# Design Notebook: A Minibinder for the Terminase Small Subunit

The target was the terminase small subunit.

Target sequence: MTRQERQFCCNYVSSGNSTQAAVLAGCKEDPETWGENLLCREDIADEIARLLVIRKKTVSSMAVTGYKKLAFGGIGDAVSLLYMENPDVEKLKNMDLYCVSEIRRPKEGAMEIKFFDRLKALEKLEAGSLEDNGAVSFFEALNRGASAVNNSGSRQERTEIEYGGD

Starting binder: SAYDMMLFIIIEYGMDDLRDEILDVIENGDKELGEEKAKEFLDKLKLISERDPKAAQDAKNLVAQIHAD

This is the structural model for those sequences.
């Protein structure tokens, strides 16, 4: 299996579209036929099947990360939203609203913000039903260390933004 | 997703052995190895990014996606 064929497998698992997967893998001539012929190969099918299983586990590890964000995340951005008169889309995109379950703005009333149940998130984590595993530890370490990769574009290190890698 | 971008980068820049180790860590769940492989991936990405402008752009896109996820 070539590198181009491996790219096809990843692209196909992501999109489910063999022609698009072939184009994204760099196939310039007849990507529809090229992609369809690849799907008939046993080694391609085996790789796709493996990647689908692992993608499911990635989603499960994100659930653990999500409960950690609910359990330990801050609400400062959400609270600041109550005091903004006309928030624009760009400000909203940069806010951490992960813990927010509902926002209401009645015609004649104060804005109402509801949060997900932090205690329930803590209970799920404490019970061990969403235990840390290799996938969770991998993505958490990736998140912690990611800023160092593109740090050359930063004007200076922010104060102690990063605690260092674990 | 950051996962999809990571796999693209691994394949594009010839990190095939690390790819298999990362997929195995995600599948089989060793916590200590998970941290080790994440650090190894980021170290290799940084080195390649210093020598290849295309890799530098791909790395910036990945970091942005990691923070968006």
């Amino acid at each position: 299996m070539t590198r181009q064929e491996r790219q096809f497998c990843c692209n196909y698992v992501s999109s489910g579209n063999s022609t698009q997967a072939a184009v994204l893998a760099g196939c310039k001539e007849d990507p529809e036929t090229w992609g369809e012929n690849l799907l008939c190969r046993e080694d391609i099918a085996d790789e796709i099947a493996r990647l689908l299983v692992i993608r499911k586990k990635t989603v499960s590890s994100m659930a653990v990360t999500g409960y950690k964000k609910l359990a330990f995340g801050g609400i400062g951005d959400a609270v600041s939203l109550l005091y903004m008169e006309n928030p624009d889309v760009e400000k909203l995109k940069n806010m951490d609203l992960y813990c927010v379950s509902e926002i209401r703005r009645p015609k004649e009333g104060a804005m109402e913000i509801k949060f997900f149940d932090r205690l329930k998130a803590l209970e799920k984590l404490e019970a061990g039903s969403l235990e840390d595993n290799g996938a969770v530890s991998f993505f958490e370490a990736l998140n912690r260390g990611a800023s160092a990769v593109n740090n050359s574009g930063s004007r200076q290190e922010r104060t102690e933004i990063e605690y260092g890698g674990d | 997703s950051a996962y999809d971008m990571m796999l693209f980068i691994i394949i594009e820049y010839g990190m095939d052995d690390l790819r298999d180790e990362i997929l195995d860590v995600i599948e089989n769940g060793d916590k200590e190895l998970g941290e080790e492989k994440a650090k190894e991936f980021l170290d290799k990405l940084k080195l390649i990014s210093e020598r290849d402008p295309k890799a530098a752009q791909d790395a910036k896109n990945l970091v942005a996606q990691i923070h968006a996820d």

Every structure and every binding effect described here was computed; nothing was measured in a laboratory.

## Round 1: R19H + G34V

This round paired R19H in helix 2 with G34V in helix 3, and predicted affinity fell. In the starting design, binder Arg19 formed a salt bridge with target Glu47, although target Arg6 and Arg50 put like charge nearby. His19 lost that salt bridge and made only light contact with target Arg6, Cys10 and Leu51. Val34 did gain contact with target Ser137 and Phe138, but binder Val25 came away from target Gly134, and Leu23 from Leu51. The lost salt bridge may have contributed, though the pair cannot be separated. Neither substitution was kept.

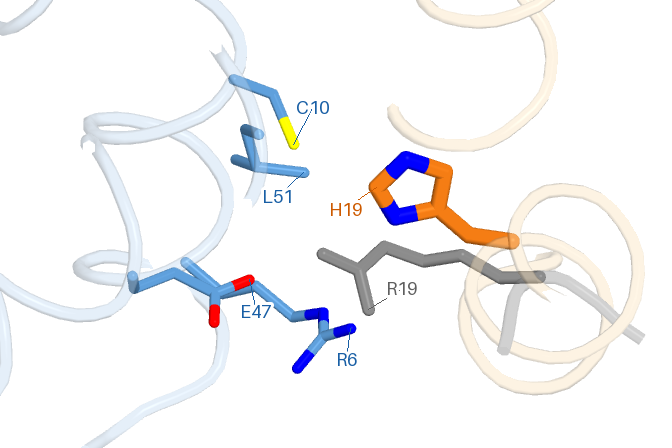
R19H in close-up, with the old side chain gray, the new one orange and target residues Arg6, Cys10, Glu47 and Leu51 blue. These views use one predicted model apiece and draw its polar contacts as dashes; the text goes by what most predictions agree on, which may be fewer bonds.

## Round 2: E12R + E35P

E12R in helix 1 and E35P in helix 3 were together predicted to diminish binding severely. Binder Glu12 had only grazed target Gln7. Glu35 did more, lying against target Ala141 and forming a salt bridge with target Arg144. The double variant gave no reliable docked arrangement, so its new contacts cannot be read. Proline cannot replace glutamate's negative charge, which may be part of the reason, but E12R reversed a charge at the same time. The starting design remained the best design so far.

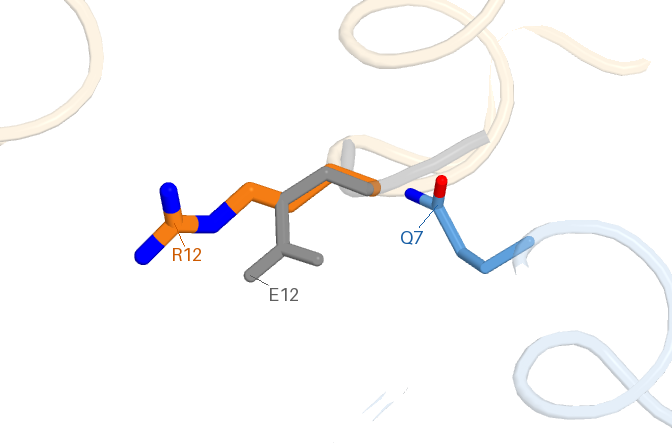
E12R, laid onto the earlier design's pose, with target Gln7.

## Round 3: R19L + D30Y

With R19L in helix 2 and D30Y in the following loop, the binder was predicted to bind far more weakly. Arg19 again gave up its salt bridge with target Glu47, this time to an uncharged, greasy leucine. Asp30 had made only slight contact with target Gly134 and Ser137, and tyrosine is much bulkier. No trustworthy pose emerged. Loss of the arginine's charge is a plausible factor, but the round does not show which substitution mattered more. Both were dropped.

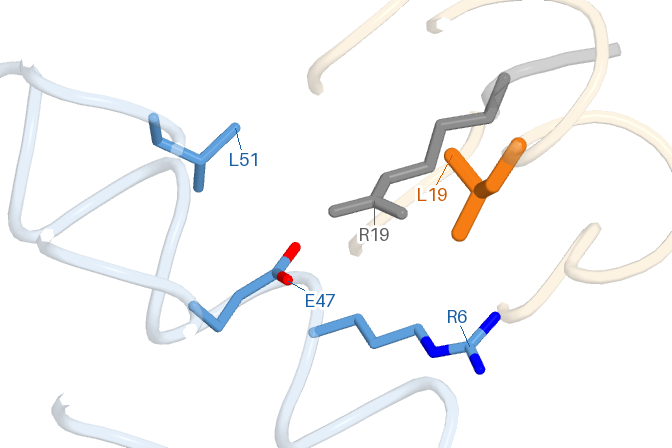
R19L, laid onto the earlier design's pose, with target Arg6, Glu47 and Leu51.

## Round 4: I10L

I10L, in helix 1, was predicted to boost binding. Neither Ile10 nor Leu10 held a steady contact with the target, so the interface does not explain the gain. The two side chains are equally greasy and differ only in shape. I10L was carried forward in the new best design so far.

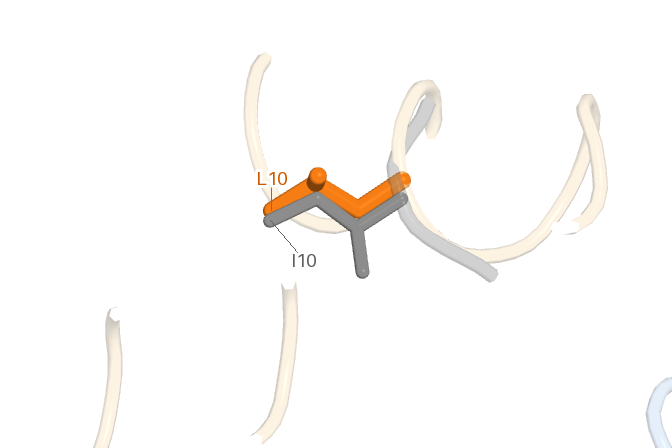
I10L in close-up, where no target residue is close enough to be drawn.

## Round 5: I11G + L42I

I11G in helix 1 and L42I in helix 3 together raised predicted affinity. Binder Ile11 had lain against target Arg3, Arg6 and Gln7, with a backbone hydrogen bond to Arg3; Gly11 kept only a light touch on Gln7. Ile42 held on to target Leu142, Gly145 and Val149 but lost Ala146. Elsewhere, binder Arg19 gained a hydrogen bond to target Gln7, and Lys46 settled against target Ala148. Trimming a greasy side chain beside two charged arginines may have cost little, but the gain cannot be assigned to either substitution. Both were carried forward with I10L.

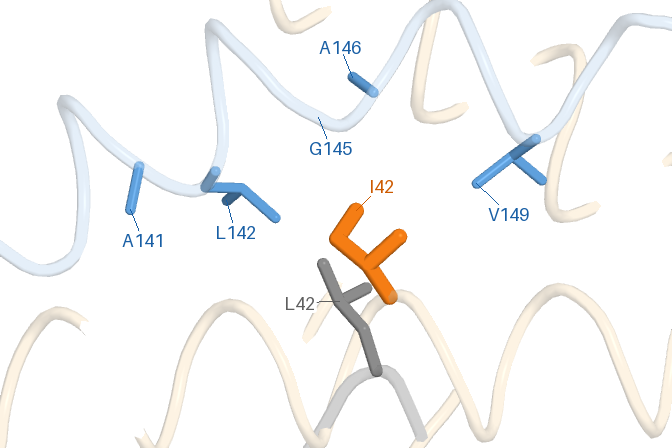
L42I in close-up, with target Ala141, Leu142, Gly145, Ala146 and Val149.

## Round 6: D69Y

D69Y, in the loop at the binder's end, left predicted affinity essentially unchanged. Asp69 had rested against target Met62. Tyr69 did the same and added a hydrogen bond from its backbone to target Lys69. Farther away, binder Tyr3 gained a side-chain hydrogen bond to the backbone of target Leu51, while Asp4 lost its hydrogen bond to target Ser14. These exchanges may have offset one another. The best design so far kept Asp69.

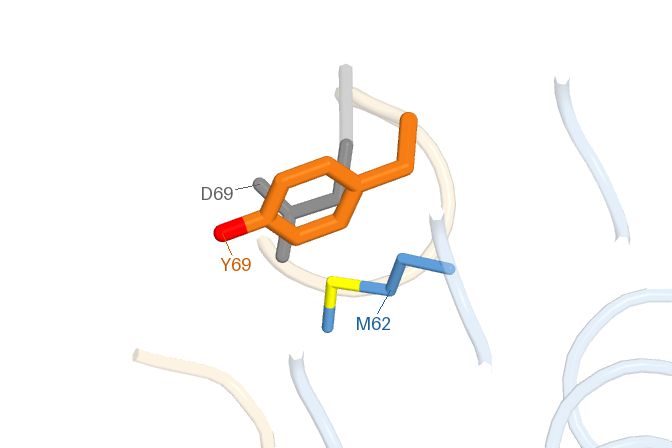
D69Y in close-up, with target Met62.

## Round 7: F41Q

F41Q, in helix 3, caused a steep drop in predicted affinity. Phe41 had pressed its aromatic ring against target Leu142. Glutamine is polar and has no ring, so it probably suits that greasy neighbor poorly. The variant did not settle into a dependable pose, and Phe41 stayed.

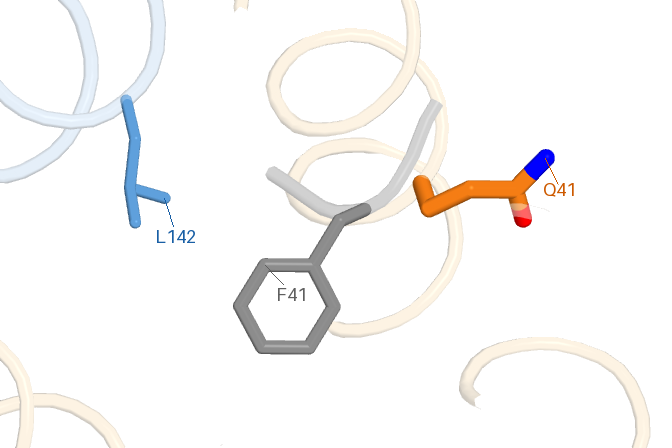
F41Q, laid onto the earlier design's pose, with target Leu142.

## Round 8: R19P

R19P, in helix 2, was predicted to bind much more weakly. In the best design so far, Arg19 made a hydrogen bond to target Gln7 and lay against target Cys10, despite the like charge of nearby Arg6. Proline has neither arginine's reach nor its polar end group, which may account for some of the loss. With no reliable pose for the variant, its replacement contacts are unknown. Arg19 was retained.

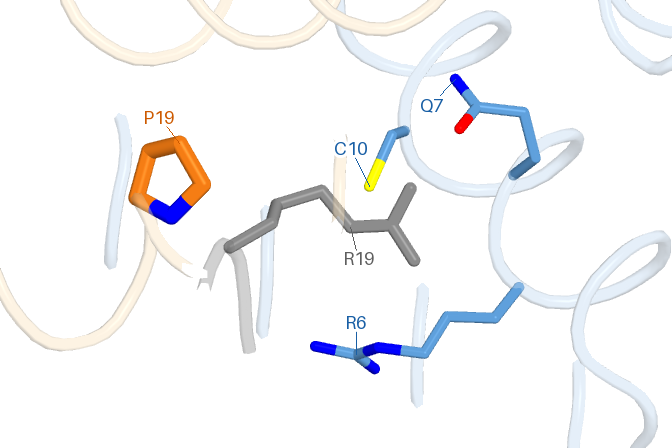
R19P, laid onto the earlier design's pose, with target Arg6, Gln7 and Cys10.

## Round 9: A59T

A59T, in helix 4, produced no real change in predicted affinity. Ala59 had no steady target contact, whereas the larger Thr59 reached target Val149. Meanwhile, binder Asp20 lost a salt bridge with target Arg6, and Glu27 lost its contact with target Arg50. The new contact may simply have been balanced by those losses. The best design so far kept Ala59.

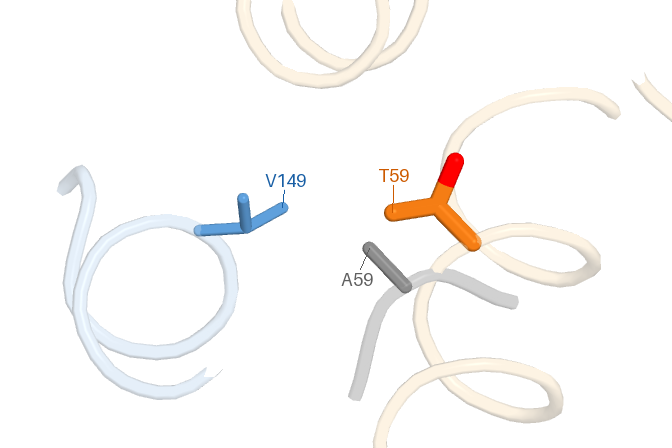
A59T in close-up, with target Val149.

## Round 10: E35S

E35S, in helix 3, sharply lowered predicted affinity. Glu35 lay against target Ala141 in the best design so far; its salt bridge with target Arg144, present in the starting design, was not seen in this pose. Serine is shorter and uncharged, so it could neither fill the same space nor offer Arg144 an opposite charge. That may explain the fall, although the variant gave no pose firm enough to check. Glu35 stayed.

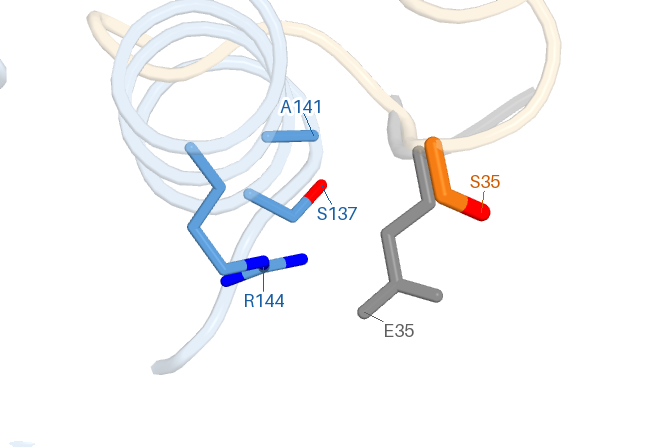
E35S, laid onto the earlier design's pose, with target Ser137, Ala141 and Arg144.

## Round 11: R19G + L23M

Two helix 2 substitutions, R19G and L23M, were predicted to bind more weakly in combination. Gly19 had no steady target contact, giving up arginine's hydrogen bond to target Gln7 and its contact with Cys10. Met23, by contrast, still lay against target Leu51 and Ile54, as Leu23 had. The contacts therefore point toward the missing arginine side chain, but L23M was not tested alone. Neither substitution entered the best design so far.

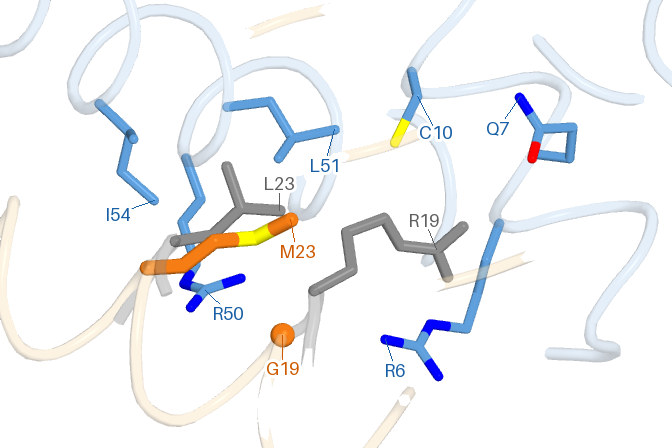
L23M and R19G in close-up, with target Arg6, Gln7, Cys10, Arg50, Leu51 and Ile54.

## Round 12: L23Q

L23Q, in helix 2, had next to no effect on predicted affinity. Leu23 had packed against target Leu51 and Ile54. Gln23 touched both only lightly, along with Cys10 and Arg50. Glutamine is polar but neutral and reasonably long, which may be why the swap was tolerated. Leu23 remained in the best design so far.

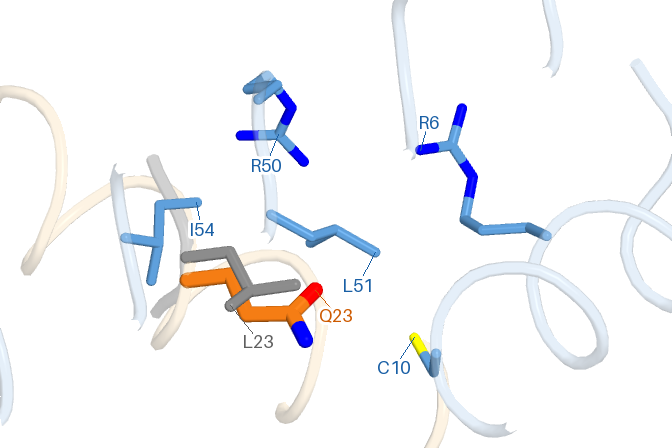
L23Q in close-up, with target Arg6, Cys10, Arg50, Leu51 and Ile54.

## Round 13: D30N + G34V

D30N in the loop and G34V in helix 3 were together predicted to diminish binding severely. Asp30 had brushed target Asn133, Gly134 and Ser137; Asn30 held no steady contact. Val34 gained target Ser137 and Phe138, yet binder Val25 lost Gly134, Ile26 lost Phe139, and Asp24 lost its salt bridge with Arg50. Valine's added bulk may have disturbed these neighbors, but D30N could also have contributed. Both were left behind.

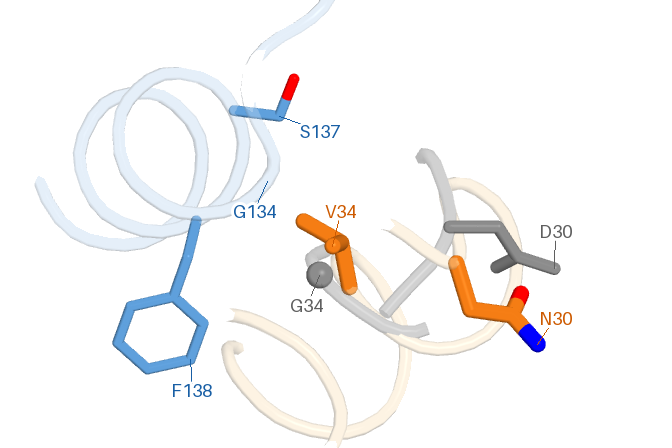
G34V and D30N in close-up, with target Gly134, Ser137 and Phe138.

## Round 14: M6H

Predicted affinity dropped heavily with M6H, in helix 1. Met6 had placed a flexible, greasy side chain against target Phe138. Histidine is more polar, which probably makes it a poorer partner for that ring. The variant had no dependable pose, and Met6 was kept.

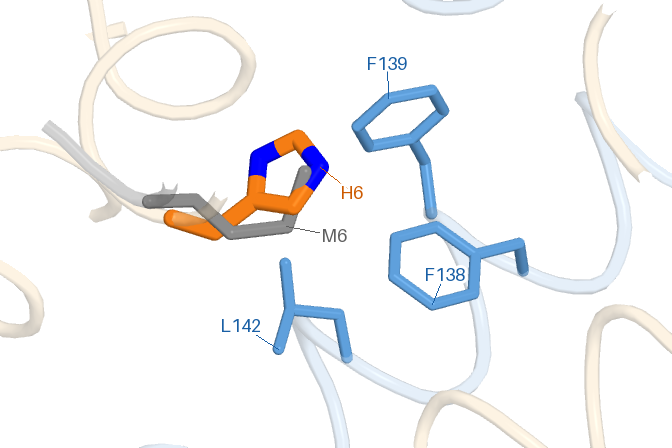
M6H, laid onto the earlier design's pose, with target Phe138, Phe139 and Leu142.

## Round 15: L23K

L23K, in helix 2, was predicted to bind far more weakly. It replaced the leucine that lay against target Leu51 and Ile54 with a positively charged side chain. Target Arg6 and Arg50 are close by, so repulsion between like charges is a likely factor; neutral glutamine had been tolerated at this position. No trustworthy pose was obtained, and Leu23 stayed.

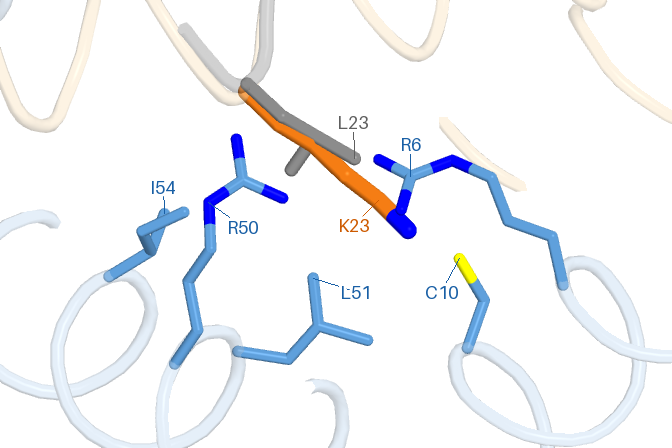
L23K, laid onto the earlier design's pose, with target Arg6, Cys10, Arg50, Leu51 and Ile54.

## Round 16: F8P

F8P, in helix 1, was predicted to bind more tightly. Phe8 had no steady contact with the target, whereas Pro8 lay against target Ser14 and made a backbone hydrogen bond to target Gln7. Binder Tyr3 also gained a side-chain hydrogen bond to the backbone of target Leu51. In exchange, Arg19 lost its hydrogen bond to Gln7, and Asp24 its salt bridge with Arg50. Replacing a large, idle aromatic with a smaller residue may have allowed closer contact here. F8P joined I10L, I11G and L42I in the new best design so far.

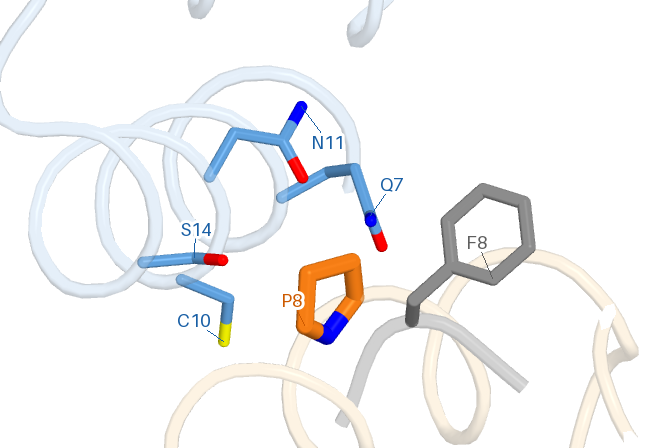
F8P in close-up, with target Gln7, Cys10, Asn11 and Ser14.

## Round 17: E50L

E50L, near the end of helix 3, led to a large fall in predicted affinity. Glu50 had only grazed target Ser152, so the known contacts do not explain so large an effect. Leucine removes a negative charge, but what that charge was doing is unclear, and the variant gave no reliable pose. Glu50 was retained.

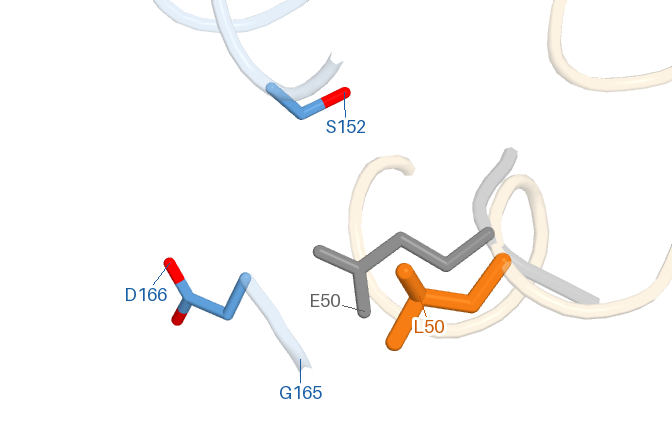
E50L, laid onto the earlier design's pose, with target Ser152, Gly165 and Asp166.

## Round 18: I22V

I22V, in helix 2, was predicted to diminish binding greatly. Ile22 had lain against target Phe138. Valine is just as greasy but slightly smaller, so it may fill the space beside that ring less well. That is a modest change for so large a drop, and no dependable pose was available to clarify it. Ile22 stayed.

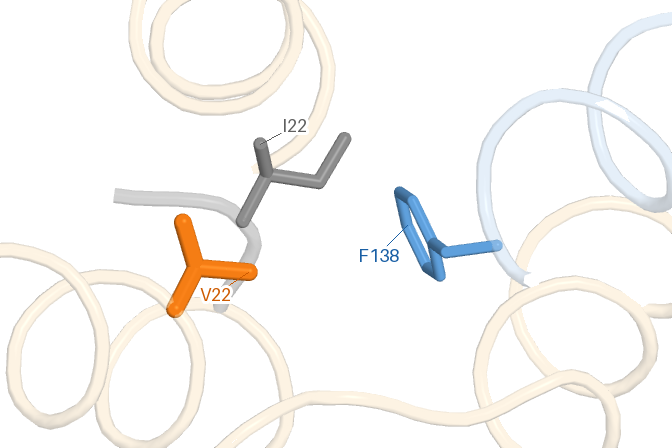
I22V in close-up, with target Phe138.

## The best design overall

The best design overall was the one from round 16, carrying I10L, I11G, L42I and F8P. Its predicted affinity was far higher than that of the starting design.

Final binder: SAYDMMLPILGEYGMDDLRDEILDVIENGDKELGEEKAKEFIDKLKLISERDPKAAQDAKNLVAQIHAD

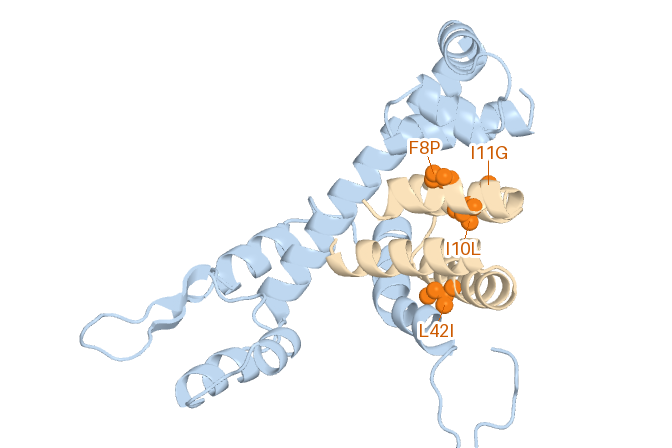
The whole final complex, with the target pale blue, the binder pale orange and the side chains that differ from the start shown as orange spheres.

## What the predictions favor at this site

The predictions favor a greasy core around target Phe138 and Leu142. Binder positions 6 and 22 called for well-sized greasy side chains against Phe138: Met6 and Ile22 served, while histidine at 6 and even valine at 22 fared far worse. Position 41 favored aromatic phenylalanine against Leu142 over polar glutamine. Isoleucine at 42 also suits this region, though its benefit was never separated from that of I11G.

Around that core, charge matters. Position 35 favored glutamate, which faces target Ala141 and can pair with Arg144. Position 19 favored arginine: every replacement lowered predicted affinity, although three of the four were tested alongside another substitution. Position 23 accepted leucine or neutral glutamine, but not positively charged lysine near target Arg6 and Arg50. Glutamate at 50 also looks worth keeping, for reasons the contacts do not reveal.

In helix 1, proline at 8 was favored beside target Gln7 and Ser14, and leucine at 10 helped without touching the target. Glycine at 11 was acceptable at least in company with L42I. Valine at 34 is best avoided, with some doubt, since both of its trials included a second substitution. Positions 59 and 69 offered little: new contacts there left predicted affinity about where it was, a reminder that an added contact is not necessarily a gain.